# Fitting a minibinder to a DUF1877 family protein

The target is a DUF1877 family protein from Herbidospora, or possibly one domain of it: MGVINAYVSVPADWLDAETPEPEPGFDIDKAGDELADLLADAPFDIIDGDRLTAAEVRASADYLAATPWESLAHDLPDDEADYVRDHYERLRAFFAHAAESGHAVVIVQS

The starting binder has 71 residues: QSMHERMYELALEIAARRGFPDLRDVEVTMYEKKGRERVRVSMPDERDPDLRRFLPVLAVLLMIIYQRLQQ

In silico complex, binder last:
Amino acid sequence: MGVINAYVSVPADWLDAETPEPEPGFDIDKAGDELADLLADAPFDIIDGDRLTAAEVRASADYLAATPWESLAHDLPDDEADYVRDHYERLRAFFAHAAESGHAVVIVQS
Amino acid sequence: QSMHERMYELALEIAARRGFPDLRDVEVTMYEKKGRERVRVSMPDERDPDLRRFLPVLAVLLMIIYQRLQQ
């Protein structure tokens, strides 16, 4: 059974203000269970959480920037590791961009 | 009509006004994971990549509506 974890970058005050147009979502397909295990040391739960404030997004982006794929211990077969790595790199880029925008992030499972 | 059904219809109306794809086939489910209540927005047809991109935006709209109604 595969759950798709999707991410929406929103202005920091998204719950308290009229949000005109959230950006279209980004997702990591079905890589979430593996990434949750690999990112257990992250300061905030960016896989199984539901929302992150702008400050939490900044902290998460800093953690991800300091955590190259090669530093994550895994025992996955090579083809599965490539699949998970691809989504991890996209996740790092997404959080870096959201943090630079001063945004919060909403995590949605679909 | 329950409160959850009214909130869902309002979210769909807002999405339609903002030019989102037609999301009427989307199912909304309340569930719990790791001690927290969450909203899952699921769609039976993943063949349309635009619907996949906009599905989480519907979830965000529902969260905003739920937040406003609880105040």

The site combines a hydrophobic patch (target Val8, Trp14, Val106), a loop containing Pro20, Pro22 and Pro24, and acidic loop residues including Asp27, Asp29, Asp48 and Asp50. The binder lays its second helix across the patch and the prolines, while its strands reach toward Asp48 and Asp50.

Nothing here rests on binding measurements; every structure and effect is a prediction. Each mutant carries one swap in the binder and is compared with the parent, the best design so far.

## The hydrophobic patch

Val60→Ala scores level with the parent. Valine touches target Val8, Trp14 and Val106, whereas alanine reaches only Val106. New contacts elsewhere, including binder Arg40 against target Ser110, may offset the loss. Valine stays.

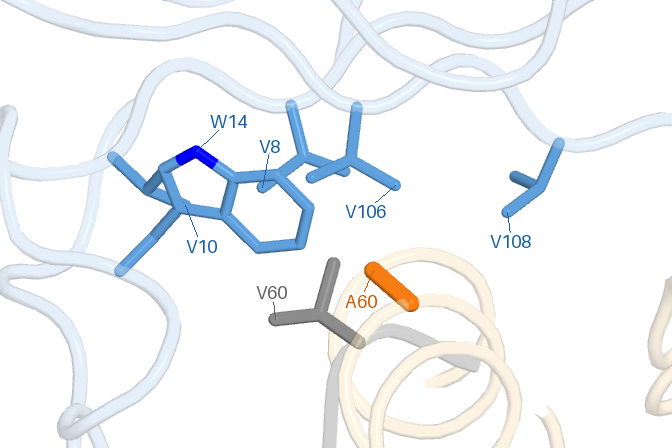
Val60→Ala near target Val8, Trp14 and Val106, with the old side chain gray, the new one orange and target residues blue. Only one of the repeated predictions is pictured each time, with dashes for its possible hydrogen bonds; only those that persist from model to model count as bonds in the text.

The predicted effect of Ala59→Val is neutral, so it is not kept. Both side chains rest on target Val108, and the added bulk finds no new partner.

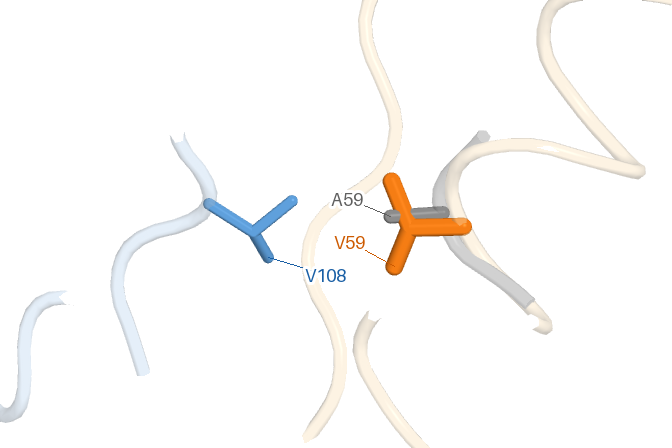
Ala59→Val beside target Val108.

Val60→Gly scores below the parent, and no reliable binding pose emerges. Glycine has no side chain to offer the patch and tends to destabilize helices; either could be responsible.

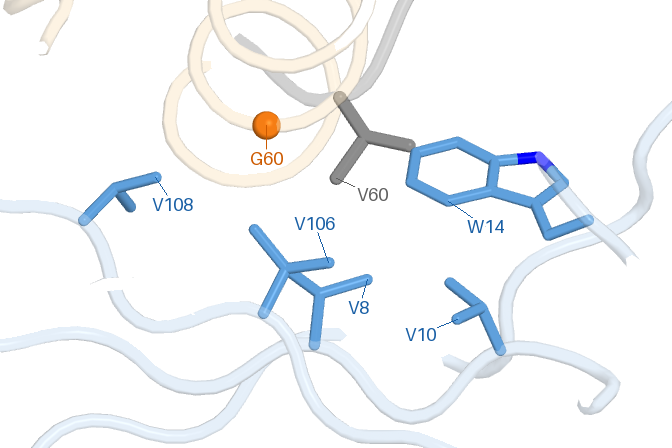
Val60→Gly near target Val8, Trp14 and Val106.

## The proline-rich loop and the strand of the binder

Arg53→Ala has a positive predicted effect and becomes the parent. The arginine's contact with target Pro24 goes, but the backbone hydrogen bond to target Gly25 survives. Binder Pro56 now meets Gly25 too, and binder Arg40 and Ser42 settle against target Gln109 and Ser110. Shedding the long side chain may let the binder seat better.

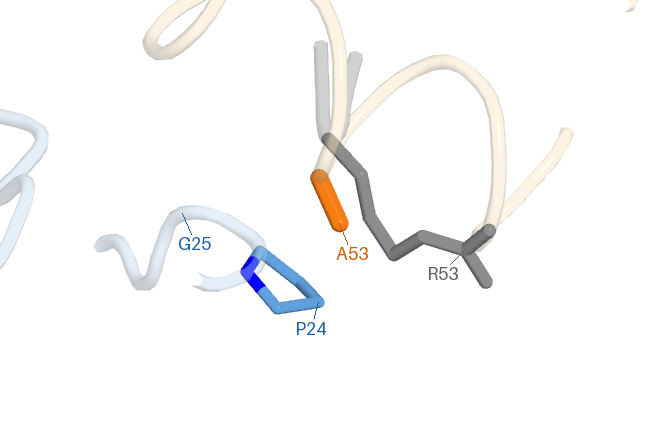
Arg53→Ala beside target Pro24 and Gly25.

With Leu61→Phe, the score holds steady and the parent stands. The ring keeps leucine's contact with target Pro22 and also reaches Glu21, to no evident benefit.

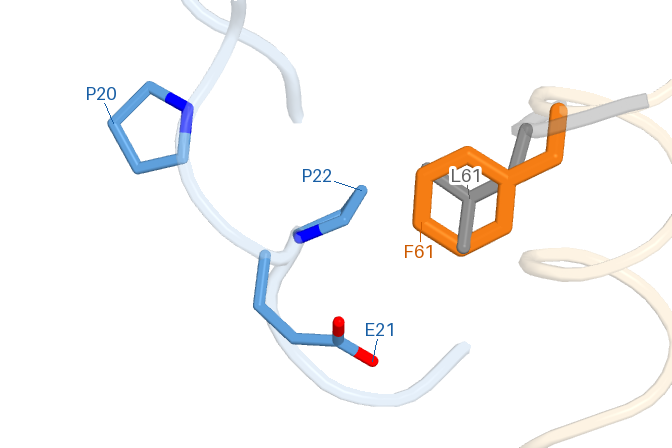
Leu61→Phe near target Pro20, Glu21 and Pro22.

Val39→Ile scores above the parent and is carried forward. Neither side chain at this position in the second strand touches the target consistently, so the contacts do not explain the gain. Isoleucine suits strands much as valine does, and its extra carbon might improve the binder's own packing.

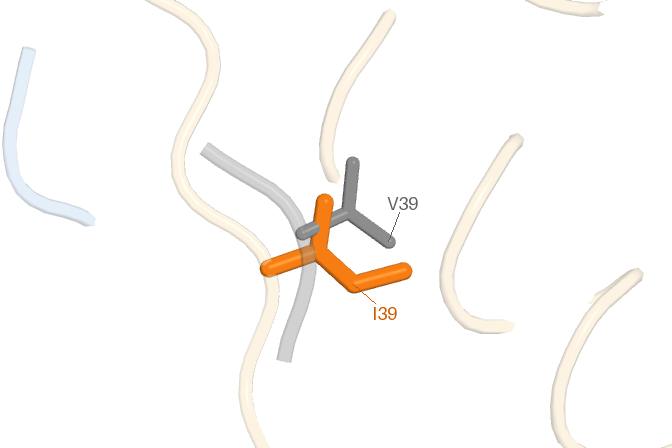
Val39→Ile, with no target residue near enough to draw.

## Asp27, Asp29 and the neighboring loop

For Arg52→Val, the predicted effect is strongly negative. Arginine forms salt bridges with target Asp27 and Asp29, while the short, uncharged valine finds no lasting partner. The backbone bond between binder Ala53 and target Gly25 also disappears, suggesting that the arginine anchors this part of the helix.

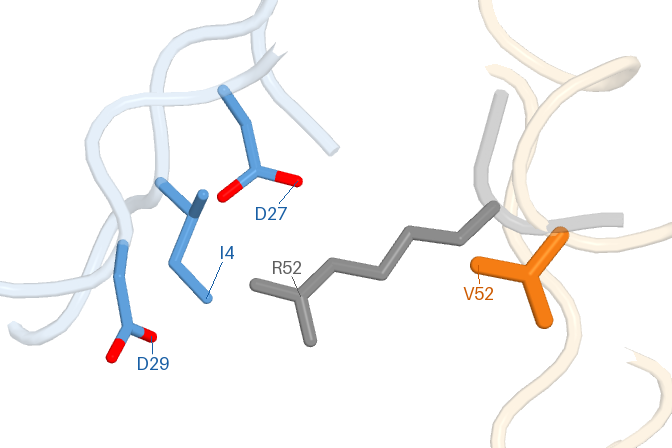
Arg52→Val near target Ile4, Asp27 and Asp29.

Leu61→Tyr ties with the parent and is set aside. Tyrosine keeps the contact with target Pro22 and adds a hydrogen bond to the backbone of target Pro20. That bond may merely replace one made with water.

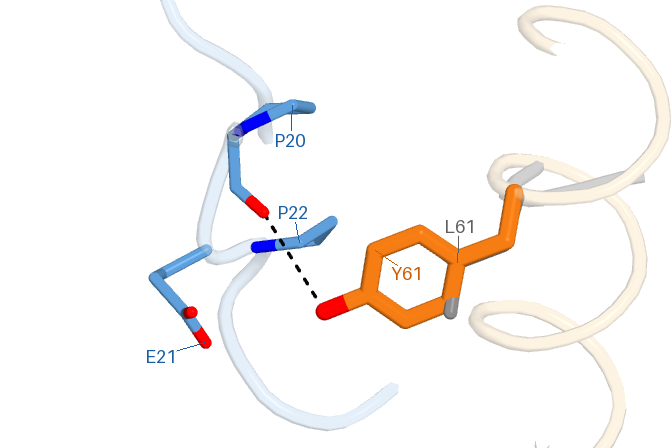
Leu61→Tyr near target Pro20, Glu21 and Pro22.

Arg52→His scores far below the parent. Histidine hydrogen-bonds to target Asp27, but the salt bridges are gone, and binder Ala53 again loses its bond to target Gly25. Being shorter and mostly uncharged at neutral pH, histidine apparently cannot supply the reach and charge that the aspartates favor.

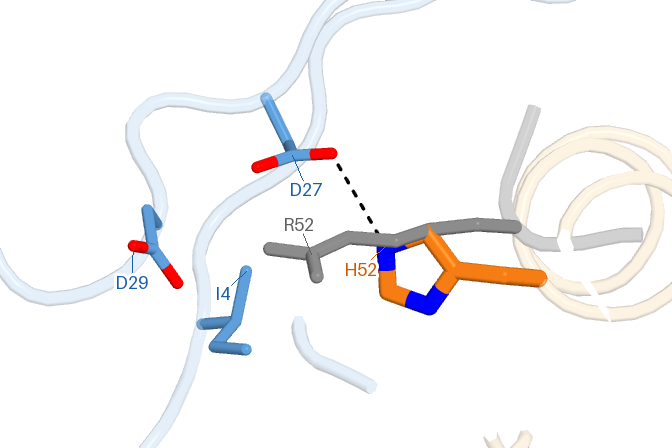
Arg52→His near target Ile4, Asp27 and Asp29.

## Around Trp14

Val60→Ala, now on a parent carrying Arg53→Ala + Val39→Ile, has a large negative predicted effect. Alanine still touches target Val8 and Val106, but both it and binder Met63 lose target Trp14. Binder Arg38 also loses its salt bridge to target Asp50.

The same swap gave up Trp14 in the starting design at no apparent cost, so that loss cannot be the whole explanation. Perhaps this parent depends more on a snug fit at the patch. A swap tolerated in one background can be costly in another.

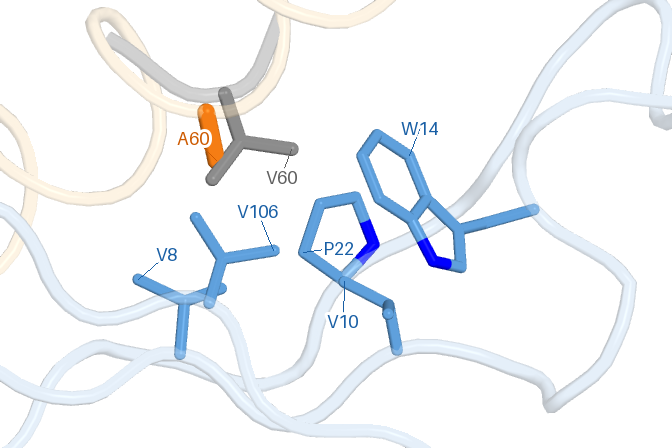
Val60→Ala near target Val8, Trp14, Pro22 and Val106.

## The loops at Asp50 and Gly25

Arg38→Asn scores above the parent and replaces it. Arginine lies against target Asp50 and forms a salt bridge with it; asparagine instead hydrogen-bonds to target Arg51. Meanwhile, binder Tyr31 gains packing and a hydrogen bond at target Gln109, and binder Lys33 bonds to the backbone of target Asp48. A compact, neutral side chain may suit this loop because it carries positive as well as negative charge.

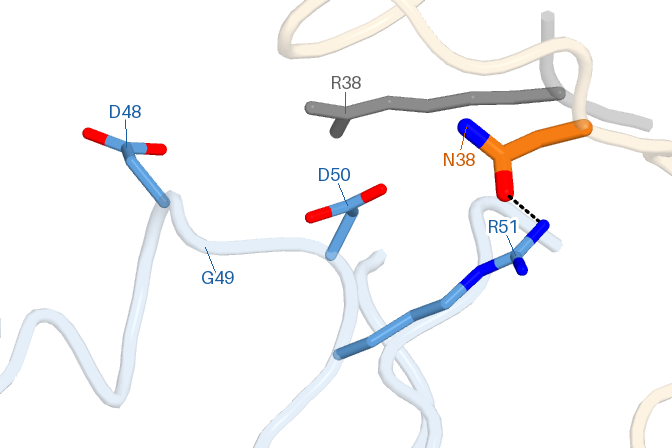
Arg38→Asn near target Asp48, Asp50 and Arg51.

The predicted effect of Pro56→Lys is negative. Lysine keeps proline's contact with target Ala6, extends along Gly25 and Phe26, and forms a salt bridge with Asp27. However, binder Glu37 loses its backbone hydrogen bond to target Arg51, and binder Met63 leaves target Val106. The longer side chain may gain its local contacts by shifting the rest of the interface.

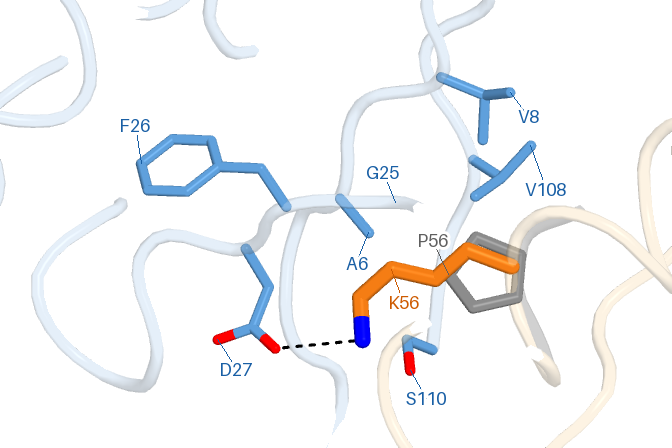
Pro56→Lys near target Ala6, Gly25, Phe26 and Asp27.

Ala53→Gly lands level with the parent, so alanine remains. The bond to target Gly25 persists, as expected for one made between backbones. Binder Pro56 regains Gly25, while binder Tyr31 loses its hydrogen bond to target Gln109. Position 53 seems to need little or no side chain.

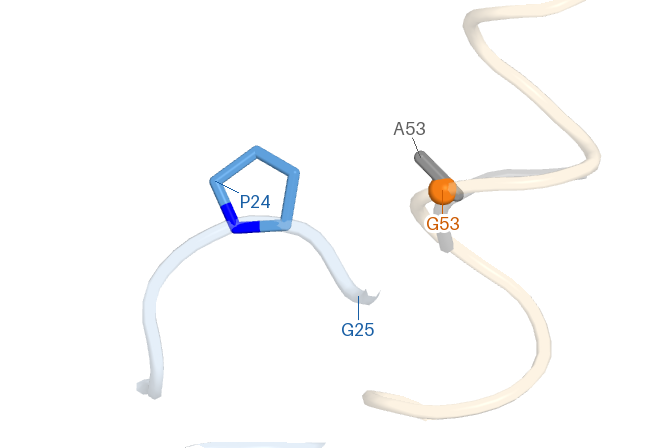
Ala53→Gly beside target Pro24 and Gly25.

Lys34→Asn makes no appreciable difference to the score and is not adopted. Both residues in this binder loop lie against target Asp50. Asparagine adds a hydrogen bond to it but removes a positive charge, which may be an even trade.

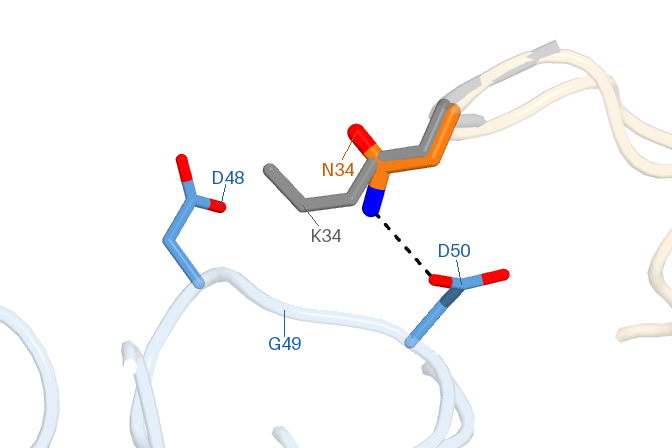
Lys34→Asn near target Asp48, Gly49 and Asp50.

Glu37→Asp is likewise neutral in its predicted effect, and glutamate stays. Either residue makes the backbone hydrogen bond to target Arg51, so shortening the side chain probably matters little.

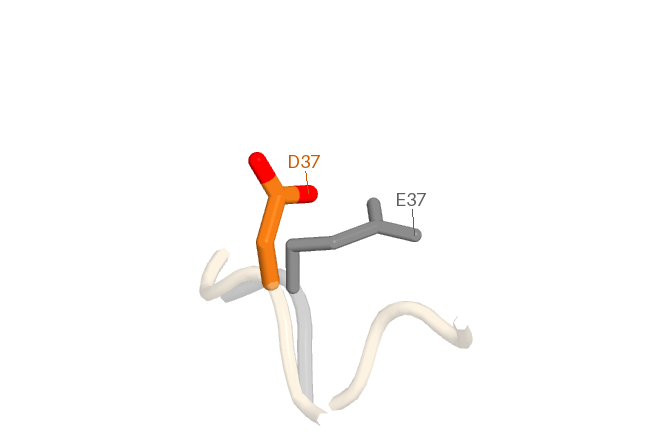
Glu37→Asp, with no target residue near enough to draw.

## The flanks at Glu21 and Gln109

Arg18→Phe scores about the same as the parent, which is retained. This position in the first helix exchanges a salt bridge with target Glu21 for packing against Pro22. The loop appears to accept either kind of partner.

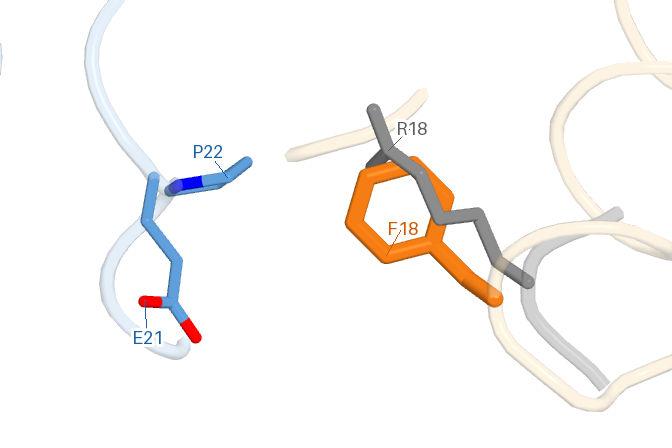
Arg18→Phe beside target Glu21 and Pro22.

Tyr31→Asn scores below the parent. Tyrosine rests on target Gln109 and hydrogen-bonds to its backbone, while asparagine makes no persistent contact and is probably too short. Binder Arg40 also loses its bond to Gln109 and its contact with target Ser110, and binder Lys34 leaves target Asp50. The ring may help hold the binder's strands against the target.

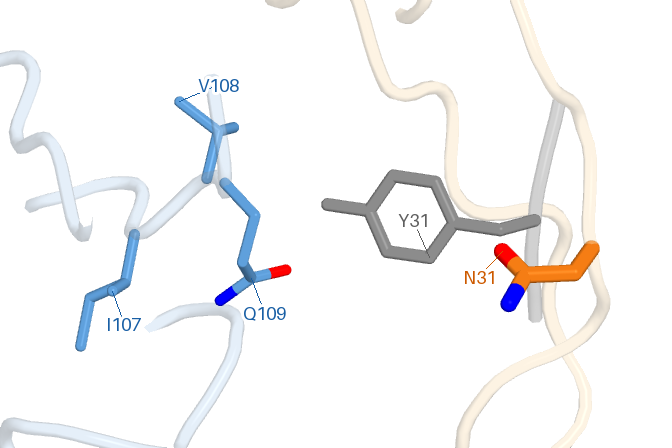
Tyr31→Asn near target Ile107, Val108 and Gln109.

## The whole interface

The best design carries Arg53→Ala + Val39→Ile + Arg38→Asn. It scores far above the starting binder, and its interface is predicted with confidence.

Its sequence is: QSMHERMYELALEIAARRGFPDLRDVEVTMYEKKGRENIRVSMPDERDPDLRAFLPVLAVLLMIIYQRLQQ

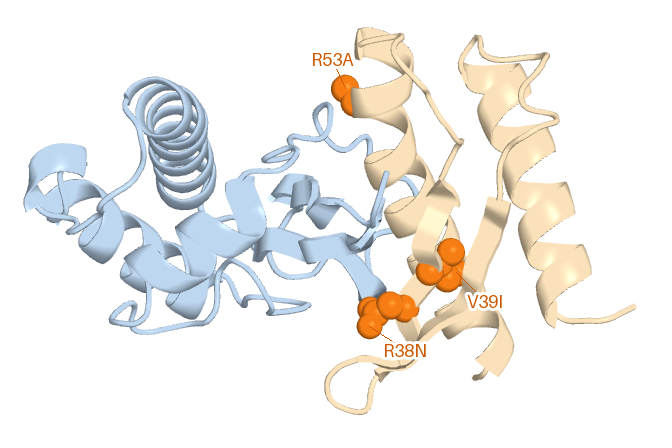
The final complex, with the target pale blue, the binder pale orange and the side chains that differ from the start as orange spheres.

## What this target wants

On the binder's second helix, the predictions favor a long, positively charged side chain at 52, where arginine pairs with target Asp27 and Asp29. They favor a small residue at 53, whose backbone bonds to target Gly25, and proline over lysine at 56. Valine is the safest choice tried at 60, covering target Val8, Trp14 and Val106. Binder Val57, Met63 and Ile64 extend that hydrophobic face, though they were never varied.

On the binder's strands, the predictions favor tyrosine at 31 against target Gln109, a short, neutral hydrogen-bonding residue at 38 beside target Arg51, and isoleucine at 39. Binder positions 18, 34, 37, 59 and 61 tolerate the alternatives tried.

The predictions argue against giving up Arg52, shrinking Val60 or Tyr31, and putting lysine at 56. Nor is an added contact enough by itself: in these models, a new hydrogen bond or salt bridge can leave a design no better, or worse if contacts elsewhere are lost.